Researcher: What surface does this nanobody cover on its target, a signal transducing protein from Spirosomataceae? Both chains are numbered sequentially, without antibody numbering.

Target: MTGWIKIFESENTIKVELAKAYLVDEHQIEVVVLNKQASSYNNLFGLSELYVHVSKAVLAKFLLENEGRISDVLN

Starting nanobody: EVQLLESGGGEVQPGGSLRLSCAASGSTISDYDMSWYRQAPGKQREWVSTILASGETYYAESVKGRFTISRDNAKNTLYLQMSSLRAEDTAVYYCARYGVLSSRSRDGGVYWGQGTLVTVKP

Co-folded model of the target and the binder:
């Protein structure tokens, strides 16, 4: 994915999916989530990663940190 | 404490050139992604350009071919070389440093500079 960068990651997939929903639904920022778990071998500990285009990266990070009420999600 | 300090703004004629600098302290900029943003009067802050920690560069369509982002890791300084300047480039220019937000680390936050004003005379 040219020009797409990781801005958020968590071992809790629910937090990443809530962050995605917030960015997509409330701010129309395109998001891709990647799960770094192999379903057949590594299924206990892994990371979900949230990617956005570089043109939106700083805005998306600001929104997740300050506007999105994600403190409830991140905890 | 991460601090970013922009400089190099000023008044310039249409078609002219300026080089903006963003001196960083409290953080090694080569480890992070960095961007330039700008905000014209009465408008939202808009993305201009990004340089990734890898060195890959990206530009907004409105500035491609006229602006060049770069950095000097030894000086811990980000640059924006602007050429062929137009009236619509008039804005306060901000640099930003950012990484990945993580439940394991707080190092991913966004830091902004104070901005430097670029005015392209009509």
């Amino acid at each position: 994915m040219t020009g797409w960068i990781k801005i958020f990651e968590s071992e809790n997939t629910i937090k990443v999916e809530l962050a995605k929903a917030y960015l997509v639904d409330e701010h129309q920022i395109e998001v891709v989530v990647l799960n770094k778990q192999a379903s057949s071998y590594n299924n206990l500990f892994g990371l979900s990663e949230l990617y956005v285009h570089v043109s939106k990266a700083v805005l998306a990070k600001f929104l997740l940190e300050n506007e999105g009420r994600i403190s409830d999600v991140l905890n | 404490e991460v601090q970013l300090l922009e400089s190099g703004g000023g008044e310039v004629q249409p078609g002219g050139s300026l080089r903006l600098s963003c001196a960083a302290s409290g953080s090694t900029i080569s480890d992070y992604d960095m961007s330039w943003y700008r905000q014209a009067p009465g408008k939202q802050r808009e993305w201009v350009s990004t340089i990734l920690a890898s060195g890959e560069t990206y530009y907004a369509e409105s500035v491609k071919g006229r602006f060049t982002i770069s950095r000097d890791n030894a000086k811990n300084t980000l640059y924006l070389q602007m050429s062929s300047l137009r009236a619509e480039d008039t804005a306060v220019y901000y640099c930003a440093r950012y990484g990945v937000l993580s439940s394991r680390s707080r190092d991913g936050g966004v830091y902004w500079g104070q901005g430097t004003l670029v005015t392209v005379k009509p």

Modeller: It covers the target's strand around I5 to E9 and a helical face bearing V54, V58, K61 and E65. CDR3 pairs with the strand, CDR2 sits near its start, and framework residues lie against the helical face. All structures here are computer models, and every effect on binding is calculated from them, not measured.

Researcher: What does Y98→R/G109→E do? In CDR3, Y98 rests on target A57, V58 and K61, while G109 grazes target E65.

Modeller: It is predicted to diminish binding greatly, so the starting design stays. The mutant has no reliable placement, leaving the two new charges' effects unresolved.

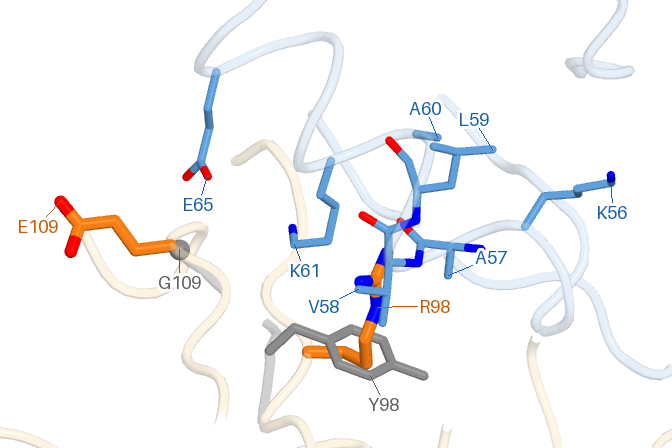
Y98→R/G109→E is overlaid on the earlier pose, with old side chains gray, new ones orange, and target residues including V58, K61 and E65 blue. Here and below, any dashes link polar atoms that lie close in one sampled model; some don't hold up in repeat predictions, and the text doesn't count them.

Researcher: And L52→W/Y98→L? L52, in CDR2, touches target I5, and Y98 lies on the helical face.

Modeller: The modelled interaction gets stronger, and both edits enter the best design so far. W52 spreads over target G3, W4, I5 and V54 and hydrogen-bonds to the W4 backbone, while L98 makes little contact. Binder D33 and Y58 pick up target I5 and T2 respectively, and binder A96 loses target V58. The broad indole ring plausibly helps, but neither edit is tested alone.

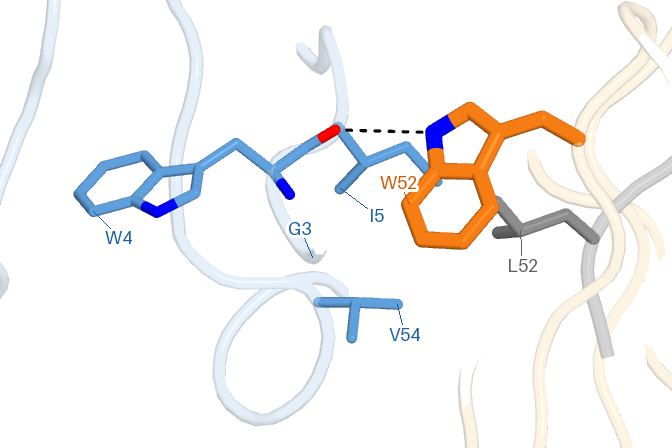
L52→W is shown with target G3, W4, I5 and V54.

Researcher: What about V100→E/L101→V in CDR3? V100 touches target K6, F8 and E9. L101 makes backbone hydrogen bonds with target I7 and E9 and nestles among F8, K61, L64 and E65.

Modeller: This mutant comes out far behind in the prediction and is dropped. No dependable pose emerges; adding charge and shortening a hydrophobic side chain may both disturb packing along the strand.

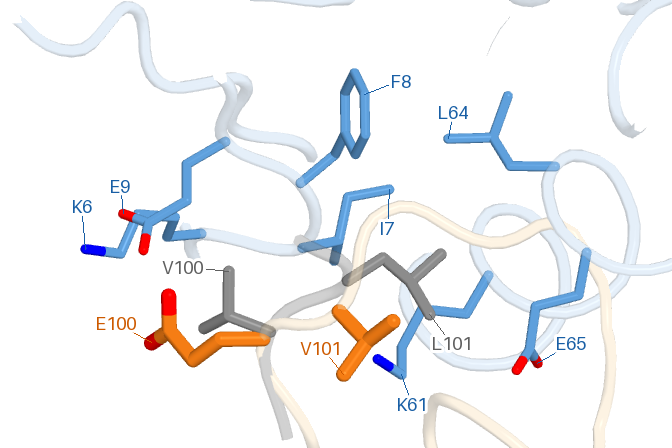
V100→E/L101→V is overlaid on the earlier pose beside target K6, F8, E9 and L64.

Researcher: How does Y58→N fare? This CDR2 tyrosine covers target T2, G3 and V54.

Modeller: It is far inferior by the score, so tyrosine stays. Asparagine only skims target T2 and G3 and loses V54, suggesting that the ring's reach and area matter.

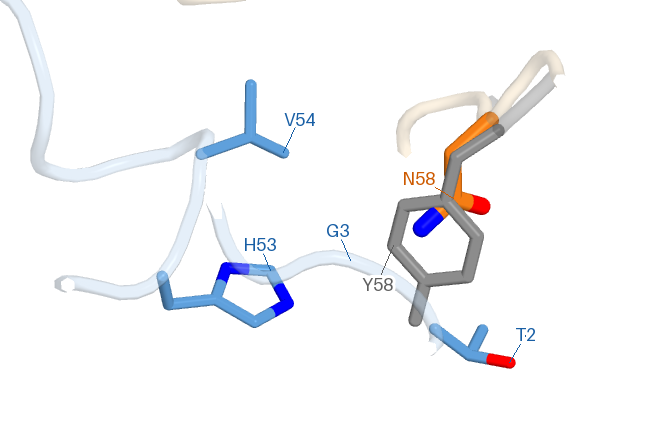
Y58→N appears with target T2, G3, H53 and V54.

Researcher: S102 in CDR3 only brushes target F8 and E9. What happens with S102→H?

Modeller: The calculation disfavors it, and serine is kept. Histidine does settle against target E9, so the contacts alone do not explain the loss.

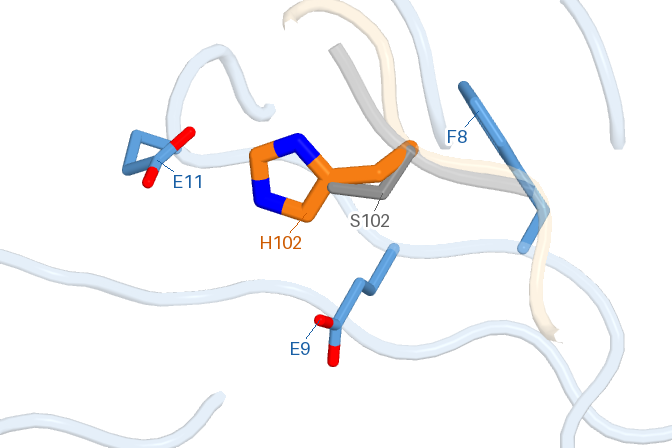
S102→H is shown near target F8, E9 and E11.

Researcher: And D33→Y, where the CDR1 aspartate leans on target I5?

Modeller: The modelled interaction gets much weaker, so D33 remains. Tyrosine still touches target I5, but binder W52 loses target V54. The bulky ring may displace that tryptophan.

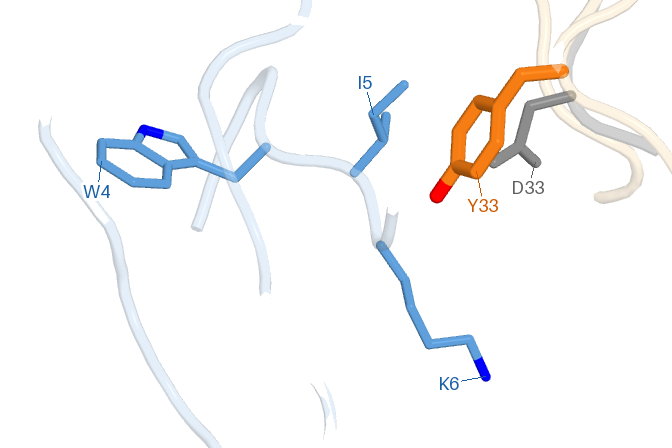
D33→Y appears beside target W4, I5 and K6.

Researcher: What of L101→I? The leucine pairs with the target strand and sits among F8, K61, L64 and E65.

Modeller: It is inferior by the score and is not kept. Isoleucine retains the same backbone bonds and neighbours, so any explanation is tentative; branching closer to the backbone may fit less comfortably.

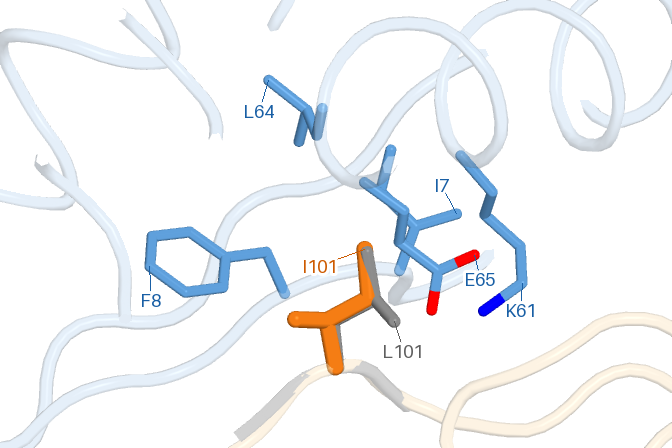
L101→I is shown among target F8, K61, L64 and E65.

Researcher: What does D33→I do at the contact with target I5?

Modeller: It is predicted to diminish binding sharply, and aspartate stays. The mutant cannot be placed confidently. Matching a hydrophobic neighbour is apparently not enough here.

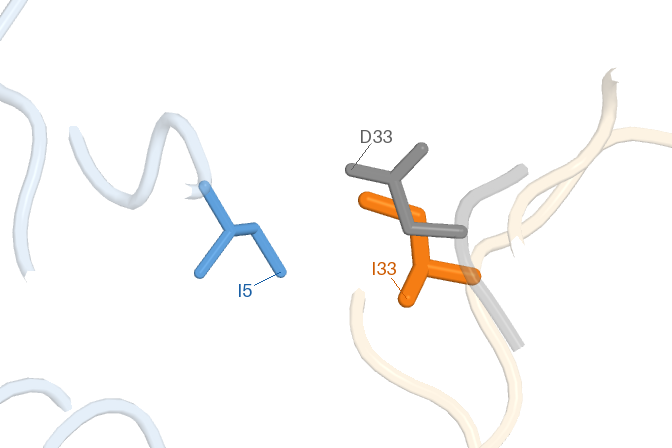
D33→I is drawn with target I5.

Researcher: And V100→E alone, replacing the valine against target K6, F8 and E9?

Modeller: It is strongly disfavored by the calculation and discarded. There is no trustworthy pose, though a carboxylate near target F8 and E9 could bring poor solvation and repulsion. This edit could suffice to explain the V100→E/L101→V result.

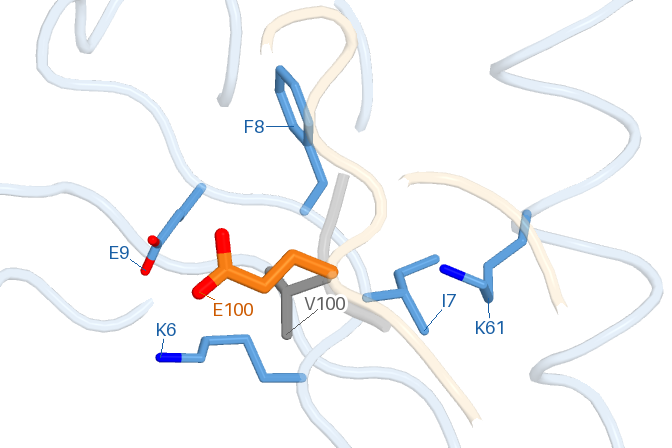
V100→E is overlaid on the earlier pose near target K6, F8 and E9.

Researcher: S103 in CDR3 makes only glancing contact with target E9. How does S103→E fare?

Modeller: It is predicted to boost binding, and joins W52 and L98 in the best design so far. E103 lies against target S10 and hydrogen-bonds to it. The longer side chain probably reaches a polar partner that serine cannot.

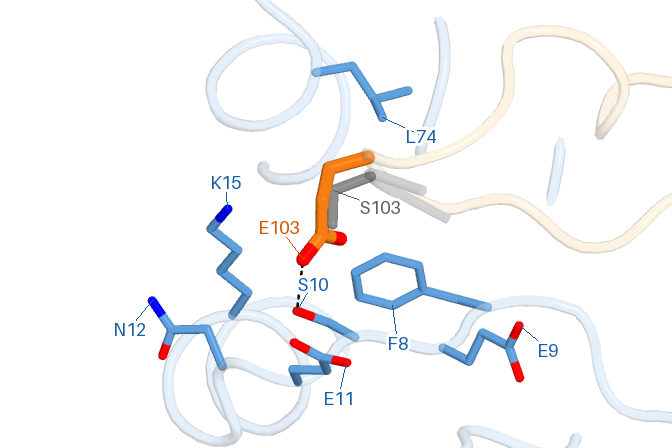
S103→E appears with target E9, S10, N12 and K15.

Researcher: What about L101→Y, at the strand-pairing leucine between target F8 and the helix?

Modeller: It comes out about level in the prediction, so leucine stays. Tyrosine keeps the backbone bonds, trades target L64 for I70 and hydrogen-bonds to target E65, while binder V100 gains target I7. The site seems to accommodate a ring without net benefit.

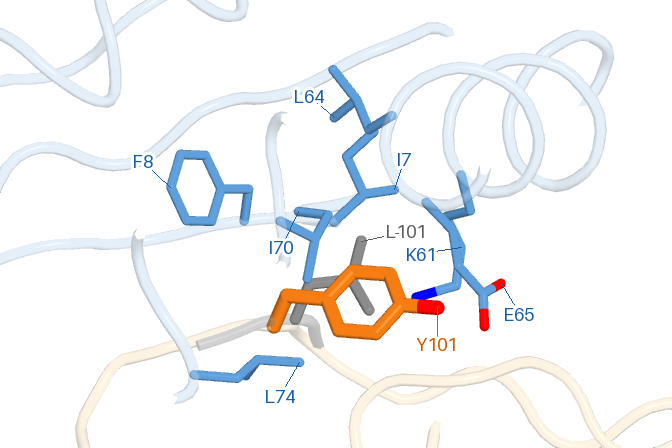
L101→Y is shown with target F8, L64, E65 and I70.

Researcher: And L98→Y/S102→V? L98 lightly touches target I5 and V58, and S102 grazes target F8, E9 and L74.

Modeller: The pair is far inferior by the score, and neither edit is kept. Its placement is uncertain. The restored tyrosine might suit the edited binder poorly, or valine might strain the loop.

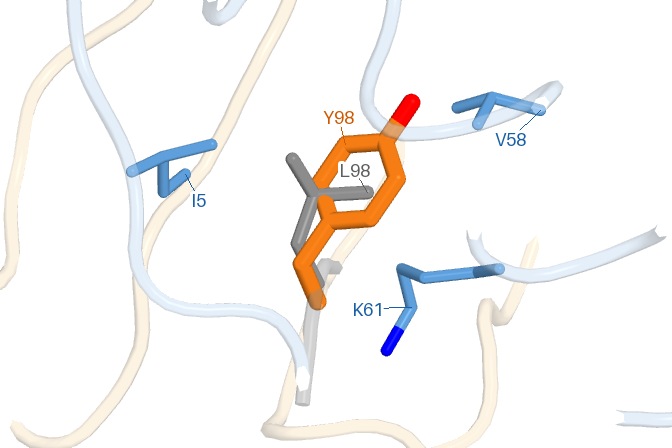
L98→Y is overlaid on the earlier pose beside target I5, V58 and K61.

Researcher: What follows from D33→W/R104→L? D33 touches target I5. R104 in CDR3, initially salt-bridged to target E11, now has no steady partner.

Modeller: The modelled interaction weakens greatly, so both are left out. No reliable pose is available. Other D33 replacements make that edit suspect, but the share of R104→L is unknown.

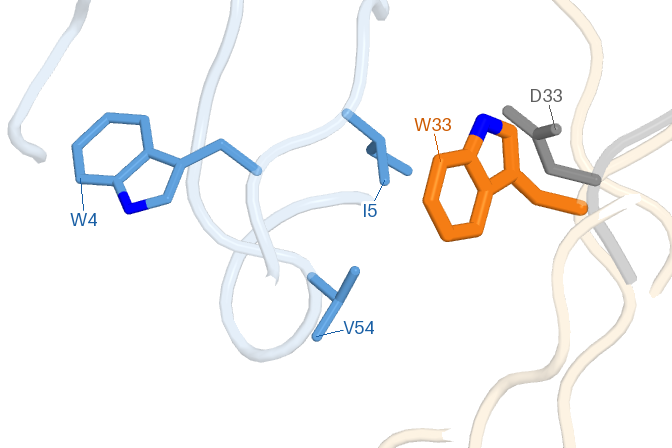
D33→W appears with target W4, I5 and V54.

Researcher: And D33→S, putting a small polar residue at that contact with target I5?

Modeller: It falls far behind in the prediction, with no convincing pose, and D33 stays. Since small, branched and aromatic replacements all lose, bulk cannot be the whole explanation. The carboxylate may help organize the binder's loops, though the target contacts do not show this.

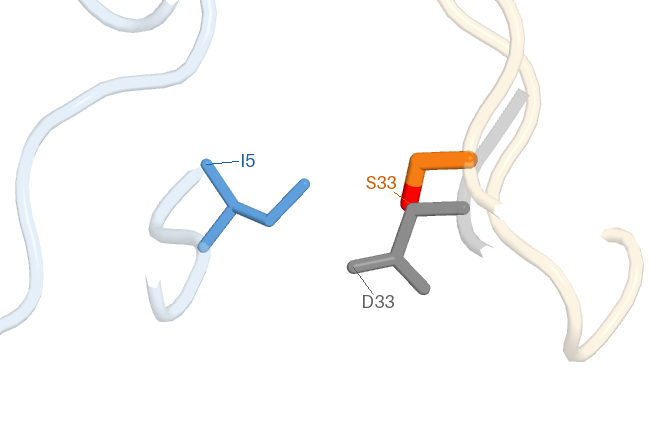
D33→S is drawn beside target I5.

Researcher: How about G99→Q/E103→Q in CDR3? The G99 backbone hydrogen-bonds to target K61, and E103 to target S10.

Modeller: The calculation heavily disfavors the pair, which is set aside. Its contacts cannot be read with confidence. The loop may need glycine's backbone freedom, glutamate's charge, or both.

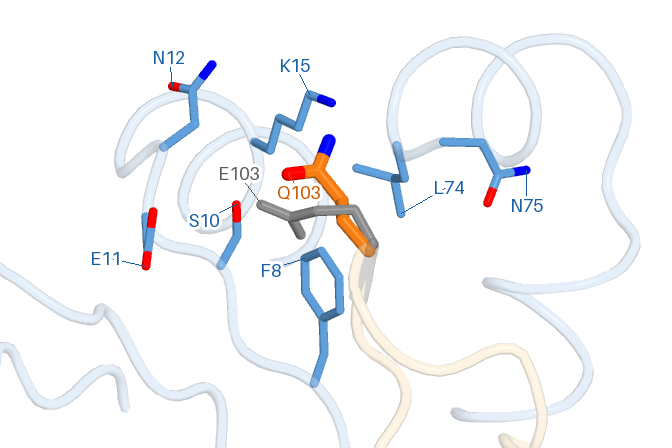
E103→Q is shown near target S10, N12 and K15.

Researcher: What does V100→I/S102→D do? V100 rests on target K6, F8 and E9, while S102 skims target F8, E9 and L74.

Modeller: It is predicted to diminish binding greatly and is not adopted. I100 keeps valine's partners, but D102 puts a negative charge close to target E9. Repulsion is a likely contributor, although a cost from isoleucine cannot be excluded.

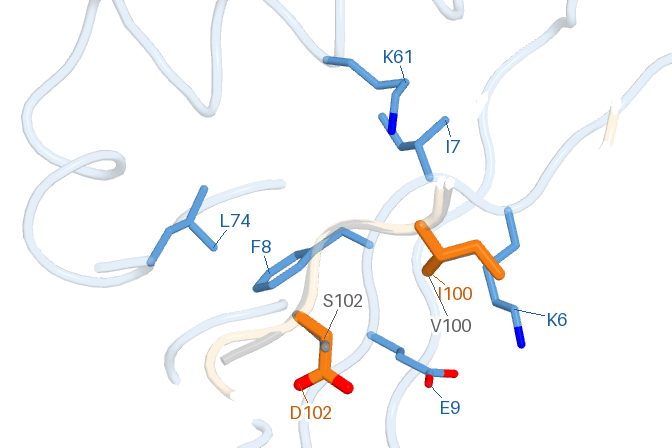
V100→I/S102→D appears with target K6, F8, E9 and L74.

Researcher: And V100→M/L101→A? Both original residues touch target F8, and L101 also reaches target K61, L64 and E65.

Modeller: By the score it is far inferior, so valine and leucine remain. No pose is dependable. Alanine probably leaves leucine's space unfilled, but methionine's effect is not isolated.

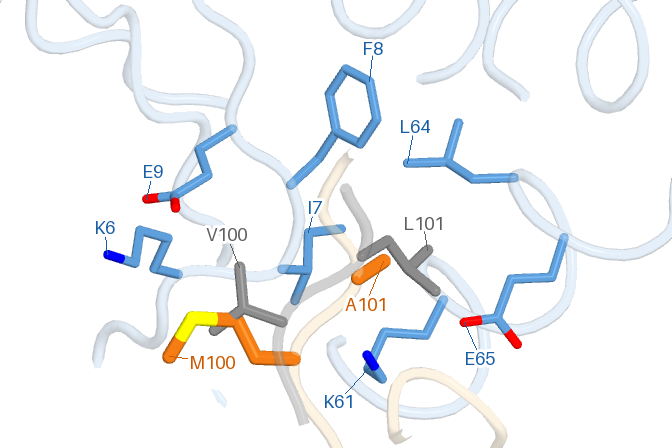
V100→M/L101→A is overlaid on the earlier pose near target K6, F8, K61 and L64.

Researcher: G109 in CDR3 just brushes target K61 and E65. What about G109→D?

Modeller: The modelled interaction gets weaker, and glycine stays. Aspartate sits near the like charge of target E65. Binder V110 loses target V58, although binder V100 gains target I7. Repulsion may be shifting the loop.

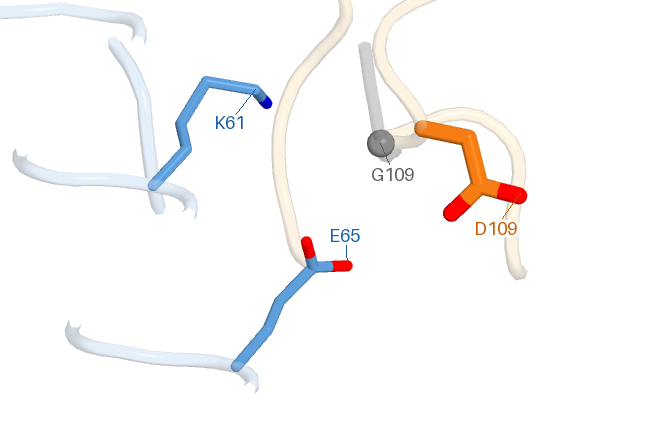
G109→D is shown with target K61 and E65.

Researcher: Which design is best overall?

Modeller: The one carrying L52→W/Y98→L/S103→E. It comes out far ahead of the start in the prediction, with moderate confidence in its modelled interface.

Final nanobody: EVQLLESGGGEVQPGGSLRLSCAASGSTISDYDMSWYRQAPGKQREWVSTIWASGETYYAESVKGRFTISRDNAKNTLYLQMSSLRAEDTAVYYCARLGVLSERSRDGGVYWGQGTLVTVKP

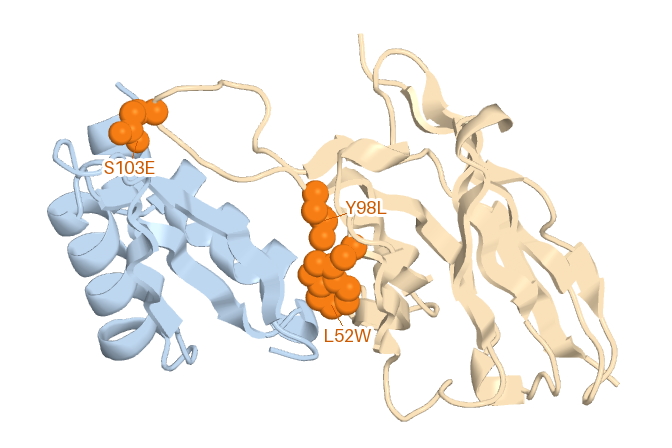
The final complex shows the target in pale blue and the binder in pale orange, with the L52→W/Y98→L/S103→E side chains as orange spheres.

Researcher: What does this target want from a binder?

Modeller: The predictions favor a CDR3 that pairs backbone to backbone with target I7 and E9, with valine at 100, leucine or tyrosine at 101, and glutamate at 103 reaching target S10. Around target T2 to I5, they favor the binder's aromatic Y58 and W52, the latter tested together with L98, plus aspartate at 33. Binder Y37, W47, T50, V110 and W112 cover the patch around target V54 and V58, while the backbones of binder G99 and G108 hydrogen-bond to target K61; none of these is edited alone.

The predictions argue against replacing binder D33, shrinking Y58, or using isoleucine at 101 or histidine at 102. Acidic side chains need careful placement: one is favored at 103, but mutants carrying them at 100, 102 or 109, near target E9 or E65, all come out behind.